# Substitutions in a minibinder against the arginine decarboxylase AaxB

The target is the bacterial pyruvoyl-dependent arginine decarboxylase AaxB.

Target sequence: MYALPNLVILVNGAAEGETELTAFDNALRKAGIGDLNLIRVSSIVPPGARVSPMPKIPRGSLTPAAYAKAVSSCPGQRIAACVGAGITPEGGVLMEASGACSAAELEERVRRMVEEAMHARGFLEYDLHLASAEHVVERVGSAVAAAVLWHDGATDERDVSKGGGK

Starting binder sequence: NRLTREEKKEEFEELVGMVKNLLERYAKELEEAGGDEKKRREILKNKKLNMEIAAYYLKTKYPEFLQ

Backbone model:
Amino acid sequence: MYALPNLVILVNGAAEGETELTAFDNALRKAGIGDLNLIRVSSIVPPGARVSPMPKIPRGSLTPAAYAKAVSSCPGQRIAACVGAGITPEGGVLMEASGACSAAELEERVRRMVEEAMHARGFLEYDLHLASAEHVVERVGSAVAAAVLWHDGATDERDVSKGGGK
Amino acid sequence: NRLTREEKKEEFEELVGMVKNLLERYAKELEEAGGDEKKRREILKNKKLNMEIAAYYLKTKYPEFLQ
């Protein structure tokens, strides 16, 4: 039975490619999520979830993520993507933005989006986590930032294969 | 009024396509593993995980397209 995610993994990447789709794929690879099948979510962070380093996710896994992407074929254009998580023990929110601007501008924008969403839910105090990428386009470029949702219970199943004594 | 029904159906079909590709991949991996029980167990574990994820998101995001 599928358990709700309890890990939030924040990643980012930027890259060039020969096409917009391949630039985005390359940016995902730089972010460490290029070998996953992403399911885009605009998500609520479940209660009890925590920020984590990237766990071992089997290659090709269907992986829920909230993400922002920017793609541009305009040489010299500055593009950025940002994702933010506001987290309390009782839950939280994910917010994201992208555009032709600096990462610093997007981080401030995403911070304000998270604050508004958390306050609307009655969470006046919360942990804020941000990830962003910034890129100056050479030919065709992309920037991505993602909050990946996962469950650490898959690692707990290793106990049943422990085999017993030492 | 937010996403058209057609746009939402395209999202649904994309997820279904990913599921189909994974099932084909698992079938090939199991054939290639032959009698290697460790590889087979790992493949079946990954298949179970991903089919459970697929079932959850198909039911919660796209119930109107399921029969």

All structures are computed rather than measured, as is each verdict on whether a substitution strengthens, weakens or maintains binding.

## Lysine in place of Leu22

This mutant underperforms the starting binder in silico. Leu22, on the binder's first helix, rests against target Leu62. Lysine keeps that contact and adds a hydrogen bond to the backbone of target Gly60, but this apparently fails to repay the cost of putting a charge in a hydrophobic spot. The starting binder remains the parent sequence, which changes only when a mutant outperforms it.

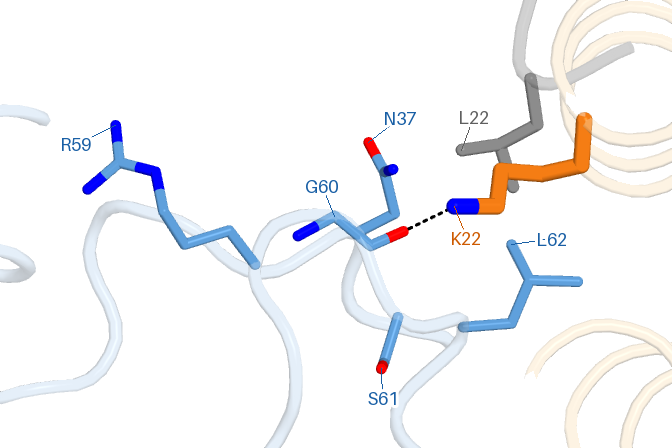
Lysine (orange) in place of Leu22 (gray), with target residues including Gly60 and Leu62 (blue). Dashes in these pictures mark polar contacts in a single prediction; the text counts only contacts that most of the models share.

## Glutamate in place of both Leu44 and Lys59

The mutant ties with the parent sequence in silico. Neither of these second-helix positions makes a lasting contact with the target before or after, which probably explains their tolerance of negative charge.

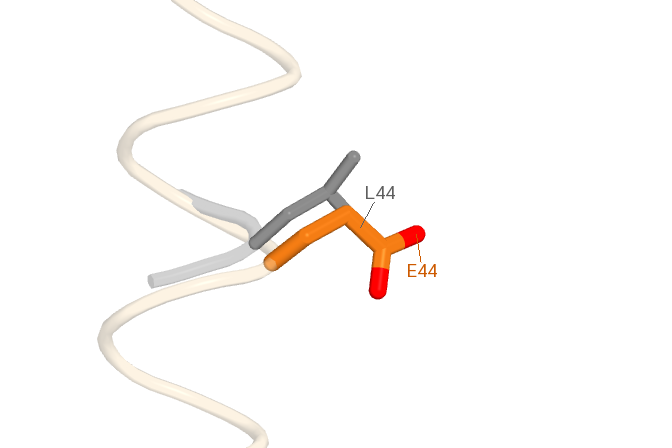
Glutamate in place of Leu44, with no target residue near enough to show.

## Arginine in place of Lys45, isoleucine in place of Ala54

In silico, the pair underperforms severely. In the parent's second helix, Lys45 only grazes target Arg158, and Ala54 target Leu62. The mutant cannot be placed reliably on the target. Branched isoleucine may crowd a space suited to alanine, though either substitution could be responsible.

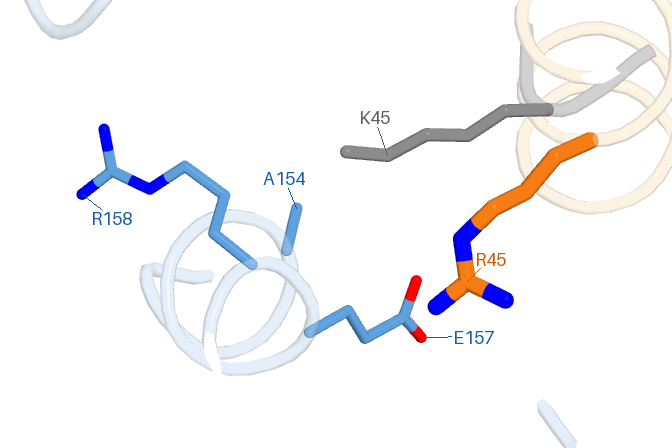
Arginine in place of Lys45, overlaid on the parent's pose near target Glu157 and Arg158.

## Methionine in place of Leu22, leucine in place of Tyr57

This combination underperforms in silico. Methionine preserves the contact with target Leu62. On the second helix, Tyr57 spans target Tyr2, Ile39, Val41 and Pro64, whereas leucine misses Tyr2 and Val41. The binder shifts, trading contacts elsewhere. Loss of the broad aromatic ring is a plausible cause, although it is not tested alone.

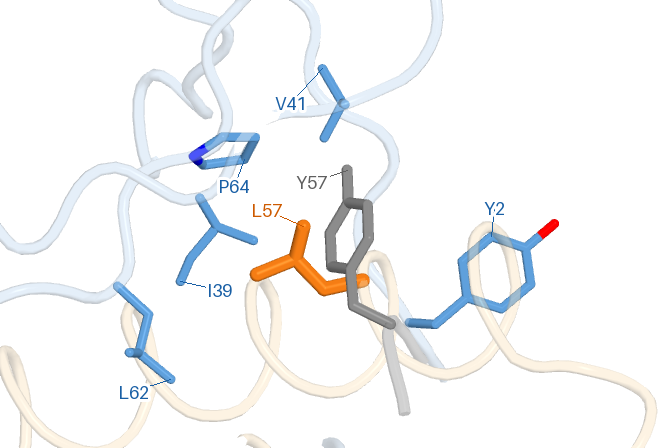
Leucine in place of Tyr57, among target Tyr2, Ile39, Val41 and Pro64.

## Glycine in place of Met18, arginine in place of Lys45

The mutant underperforms by a wide margin in silico. Met18, on the first helix, lies against target Asn37 and Leu62, while Lys45 is peripheral. Glycine removes that packing surface and tends to destabilize helices, and no dependable binding mode emerges. However, Arg45 also featured in the previous severe loss and may share the blame.

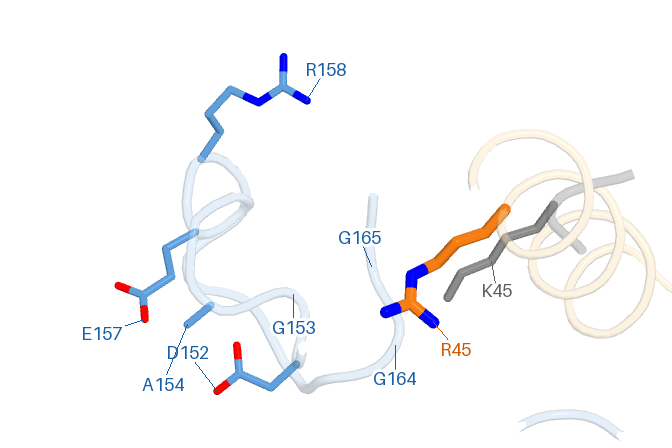
Arginine in place of Lys45, near target Asp152, Glu157 and Arg158.

## Isoleucine in place of Glu52, glycine in place of Tyr57

Together these substitutions greatly underperform the parent sequence in silico. Glu52, on the second helix, only brushes target Met1 and Tyr2, so removal of the well-packed Tyr57 ring is the likelier reason that the binder's placement becomes uncertain.

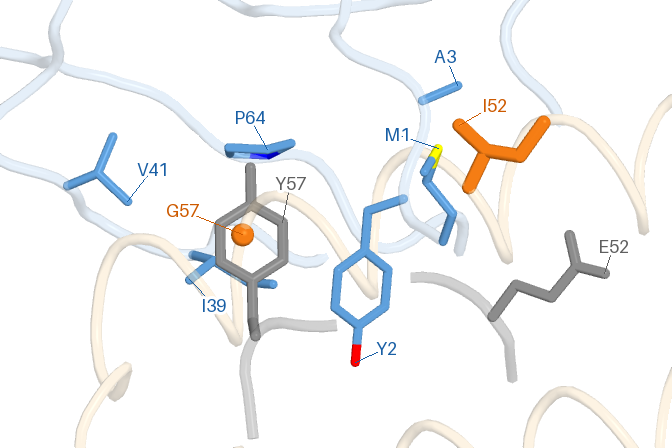
Glycine in place of Tyr57 and isoleucine in place of Glu52, with target Met1, Tyr2 and Ile39.

## Arginine in place of Leu49

This mutant outperforms in silico and becomes the parent sequence. Leu49, on the second helix, leans on target Trp150. Arginine retains that contact, reaches target Pro58 and hydrogen-bonds to target Ser61, although binder Asn50 stops packing against that serine. Its aliphatic stem seems to stand in for leucine while its tip finds a polar partner.

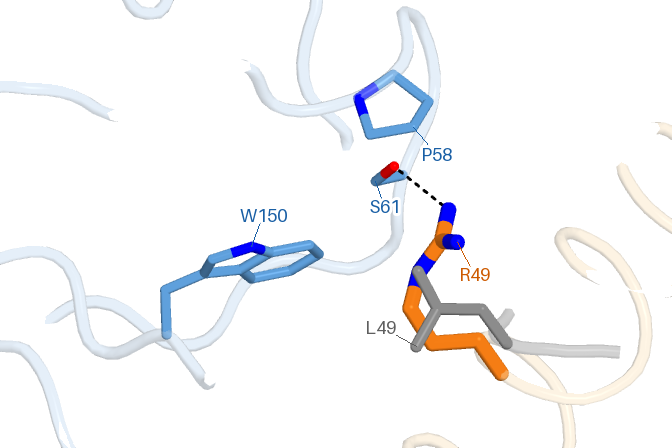
Arginine in place of Leu49, beside target Pro58, Ser61 and Trp150.

## Lysine in place of Asn1, aspartate in place of Tyr56

Against the new parent sequence, the mutant underperforms heavily in silico. Binder Asn1 lies in a loop without stable target contacts, whereas Tyr56, on the second helix, covers target Tyr2 and Leu4. No trustworthy complex is predicted, perhaps because a short, charged side chain suits that nonpolar patch poorly.

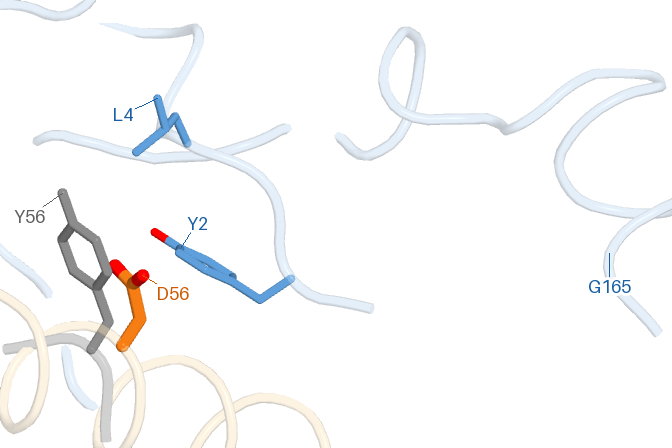
Aspartate in place of Tyr56, near target Tyr2 and Leu4.

## Tyrosine in place of Ala54

The substitution underperforms in silico. Despite its size, tyrosine merely skims target Leu62, as alanine does, and binder Arg49 loses its hold on target Pro58 and Ser61. The extra bulk may disturb the seating of the helix.

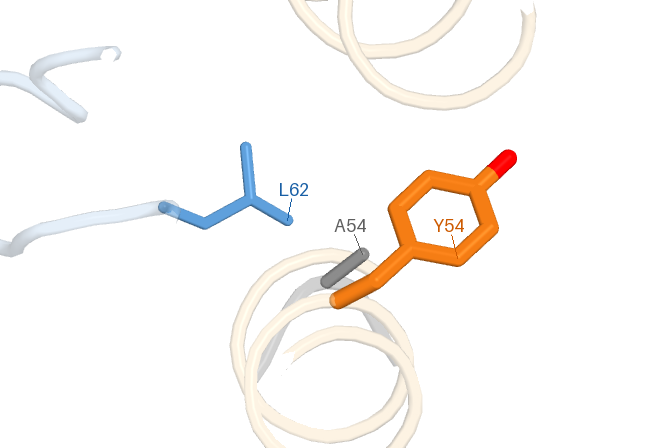
Tyrosine in place of Ala54, next to target Leu62.

## Serine in place of Arg49, leucine in place of Ala54

This mutant underperforms sharply in silico, and its position on the target is unresolved. Serine is probably too short to reproduce arginine's contacts with target Pro58, Ser61 and Trp150, while leucine again enlarges position 54. Both may contribute.

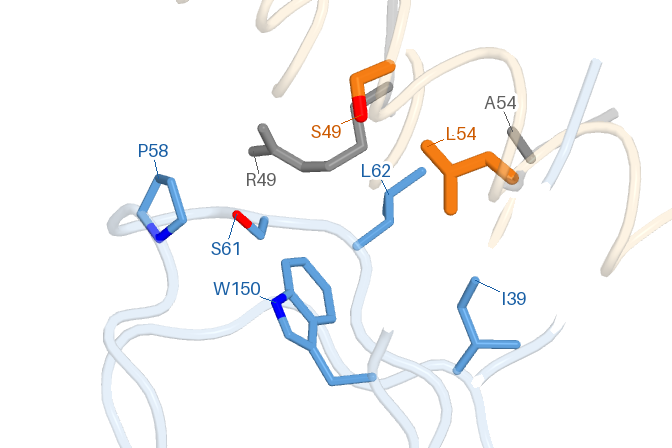
Serine in place of Arg49 and leucine in place of Ala54, overlaid on the parent's pose near target Pro58, Leu62 and Trp150.

## Histidine in place of Tyr56

In silico, histidine performs on a par with tyrosine. It gives up target Leu4 but stays against target Tyr2, suggesting that a ring meeting Tyr2 is sufficient here.

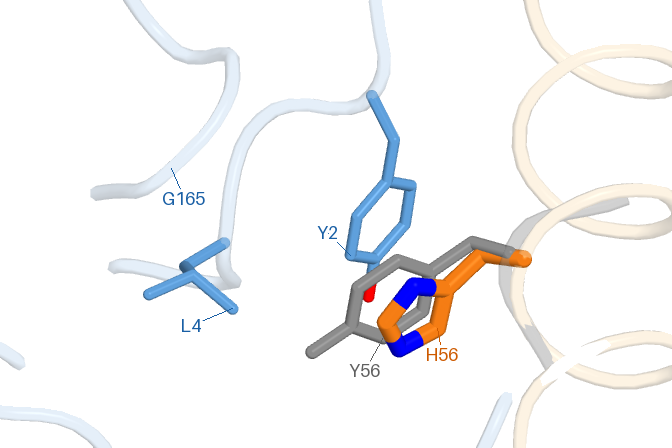
Histidine in place of Tyr56, with target Tyr2 and Leu4.

## Arginine in place of Glu52

The charge reversal roughly matches the parent sequence in silico. In this parent, Glu52 sits against target Met1 and Tyr2 and hydrogen-bonds to the Met1 backbone. Arginine hardly engages either residue, so these contacts appear dispensable.

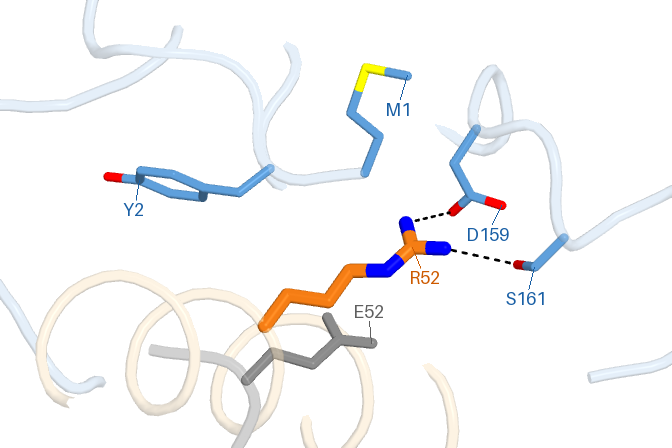
Arginine in place of Glu52, near target Met1, Tyr2 and Asp159.

## Isoleucine in place of Arg49, arginine in place of Tyr62

The double mutant underperforms in silico. Isoleucine keeps target Trp150 but loses Pro58 and Ser61, much like the original leucine. Binder Tyr62, in a loop, has only a glancing contact with target Arg40 to lose, making position 49 the likelier cause.

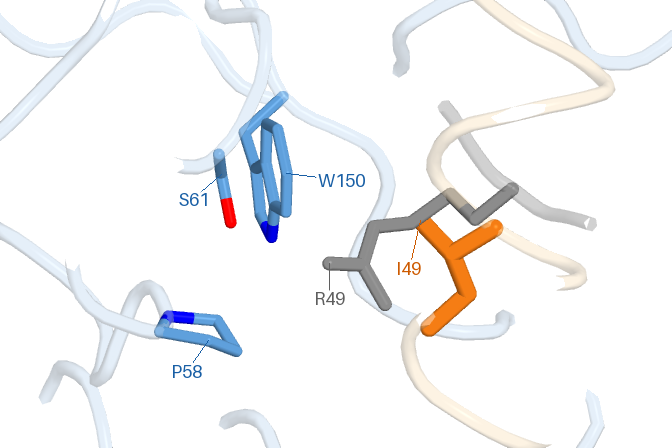
Isoleucine in place of Arg49, with target Pro58, Ser61 and Trp150.

## Threonine in place of Val19, aspartate in place of Glu52

This pair outperforms in silico, and both substitutions are carried forward. Threonine, on the first helix, remains at the fringe of target Leu62, as valine was. Aspartate keeps target Tyr2 but loses the packing and hydrogen bond with target Met1. The contacts do not explain the gain.

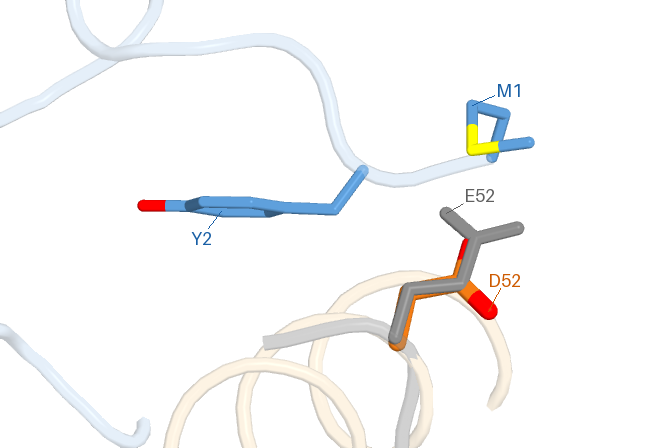
Aspartate in place of Glu52, beside target Met1 and Tyr2.

## Leucine in place of Arg49, glutamate in place of Asp52

With these starting residues restored, the mutant underperforms in silico. Leucine holds target Trp150 without reaching Pro58, glutamate makes only marginal contact with target Met1 and Tyr2, and binder Tyr57 loses a hydrogen bond to Tyr2. The result fits a preference for Arg49, though the substitutions' effects cannot be separated.

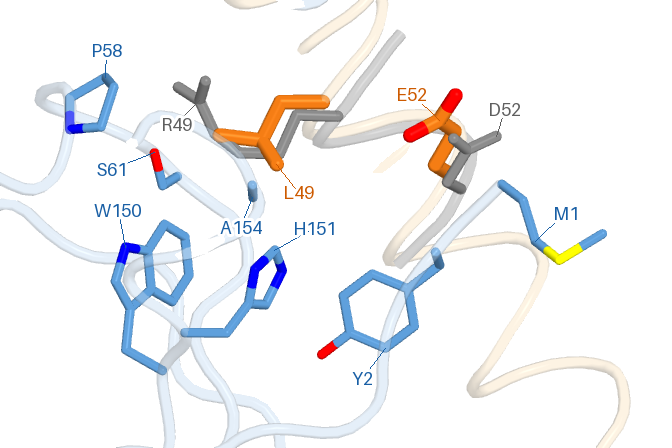
Leucine in place of Arg49 and glutamate in place of Asp52, with target Tyr2, Pro58 and Trp150.

## Glutamate in place of Asn46, threonine in place of Ile53

The mutant outperforms in silico and takes over as the parent sequence. On the second helix, Glu46 settles against target Pro58, which asparagine scarcely reached in the parent. Thr53 keeps target Tyr2 while giving up Leu62 and Trp150. Binder Arg49 gains a hydrogen bond to the backbone of target His151, and binder Asp52 leaves Tyr2. The helix may sit more favorably, but neither substitution can be credited alone.

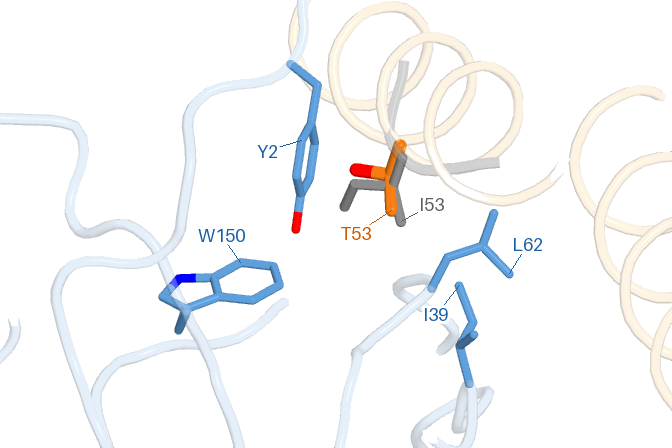
Threonine in place of Ile53, among target Tyr2, Leu62 and Trp150.

## Isoleucine in place of Leu15, aspartate in place of Arg25

These first-helix substitutions underperform in silico. Leu15 bridges target Ile39 and Leu62, whereas isoleucine meets only Ile39. Arg25 hydrogen-bonds to the backbone of target Arg59, a link the shorter, acidic aspartate does not make. Either loss could account for the decline.

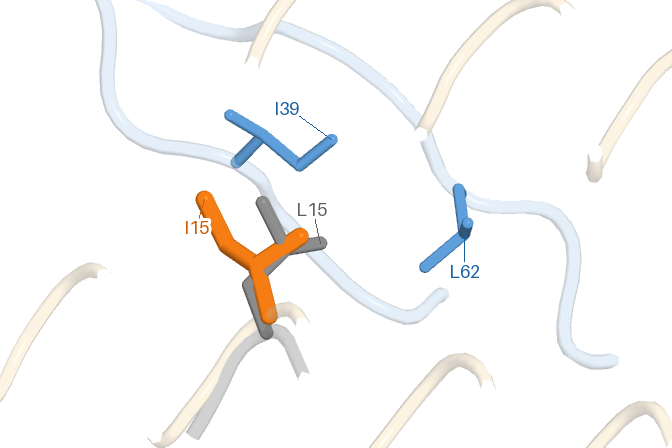
Isoleucine in place of Leu15, with target Ile39 and Leu62.

## Histidine in place of Tyr56, methionine in place of Tyr57

In silico, this mutant underperforms the parent sequence. Histidine still meets target Tyr2. Methionine retains target Ile39, Val41 and Pro64 but neither packs against nor hydrogen-bonds to Tyr2. Since histidine alone was neutral in an earlier parent, the loss of Tyr57 is the probable cause.

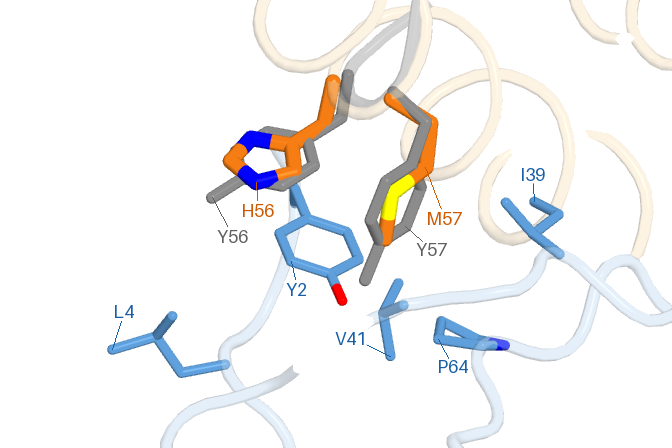
Methionine in place of Tyr57 and histidine in place of Tyr56, with target Tyr2, Ile39, Val41 and Pro64.

## Lysine in place of Leu22, in the current parent sequence

Here the substitution underperforms drastically in silico. The binder adopts a different pose, in which lysine leaves target Leu62, lies against target Asp35, and hydrogen-bonds to target Asn37 and the Leu36 backbone. Once again, polar contacts seem a poor exchange for leucine's hydrophobic fit.

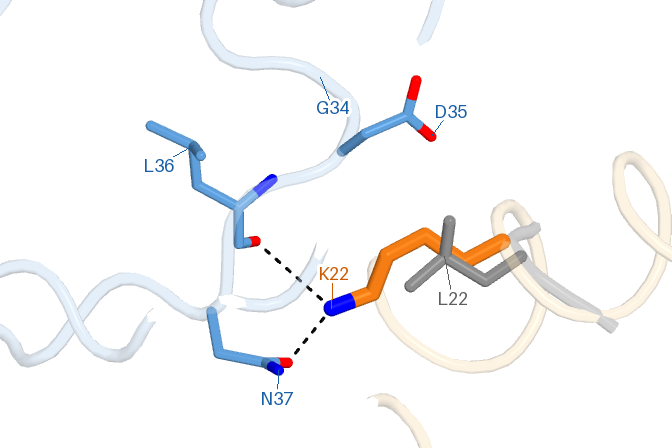
Lysine in place of Leu22, with the parent overlaid on the new pose near target Asp35, Leu36 and Asn37.

## The resulting binder

The best design combines Thr19, Glu46, Arg49, Asp52 and Thr53. It far outperforms the starting binder in silico, and its interface is predicted with confidence.

Final binder sequence: NRLTREEKKEEFEELVGMTKNLLERYAKELEEAGGDEKKRREILKEKKRNMDTAAYYLKTKYPEFLQ

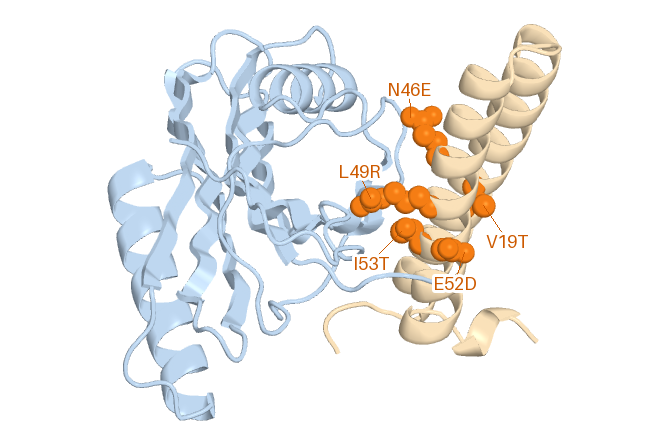
The final complex, with the target pale blue, the binder pale orange and the substituted side chains as orange spheres.

## What the predictions favor against AaxB

The predictions favor nonpolar side chains on the first helix around target Leu62, supplied by Leu15, Met18 and Leu22. On the second helix, they favor tyrosine at 57, spanning target Tyr2, Ile39, Val41 and Pro64, and a ring at 56, either tyrosine or histidine. Arginine at 49, which combines packing on target Trp150 with hydrogen bonding, is the only gain traced to a single substitution. Thr19 with Asp52, and Glu46 with Thr53, are supported only as pairs. Binder Arg25, Asn50 and Lys61 add modelled hydrogen bonds to the target's backbone.

The predictions disfavor lysine at 22 and bulk at 54. Paired substitutions also argue, less directly, against glycine at 18, aspartate at 56, shorter side chains at 49 and nonaromatic residues at 57.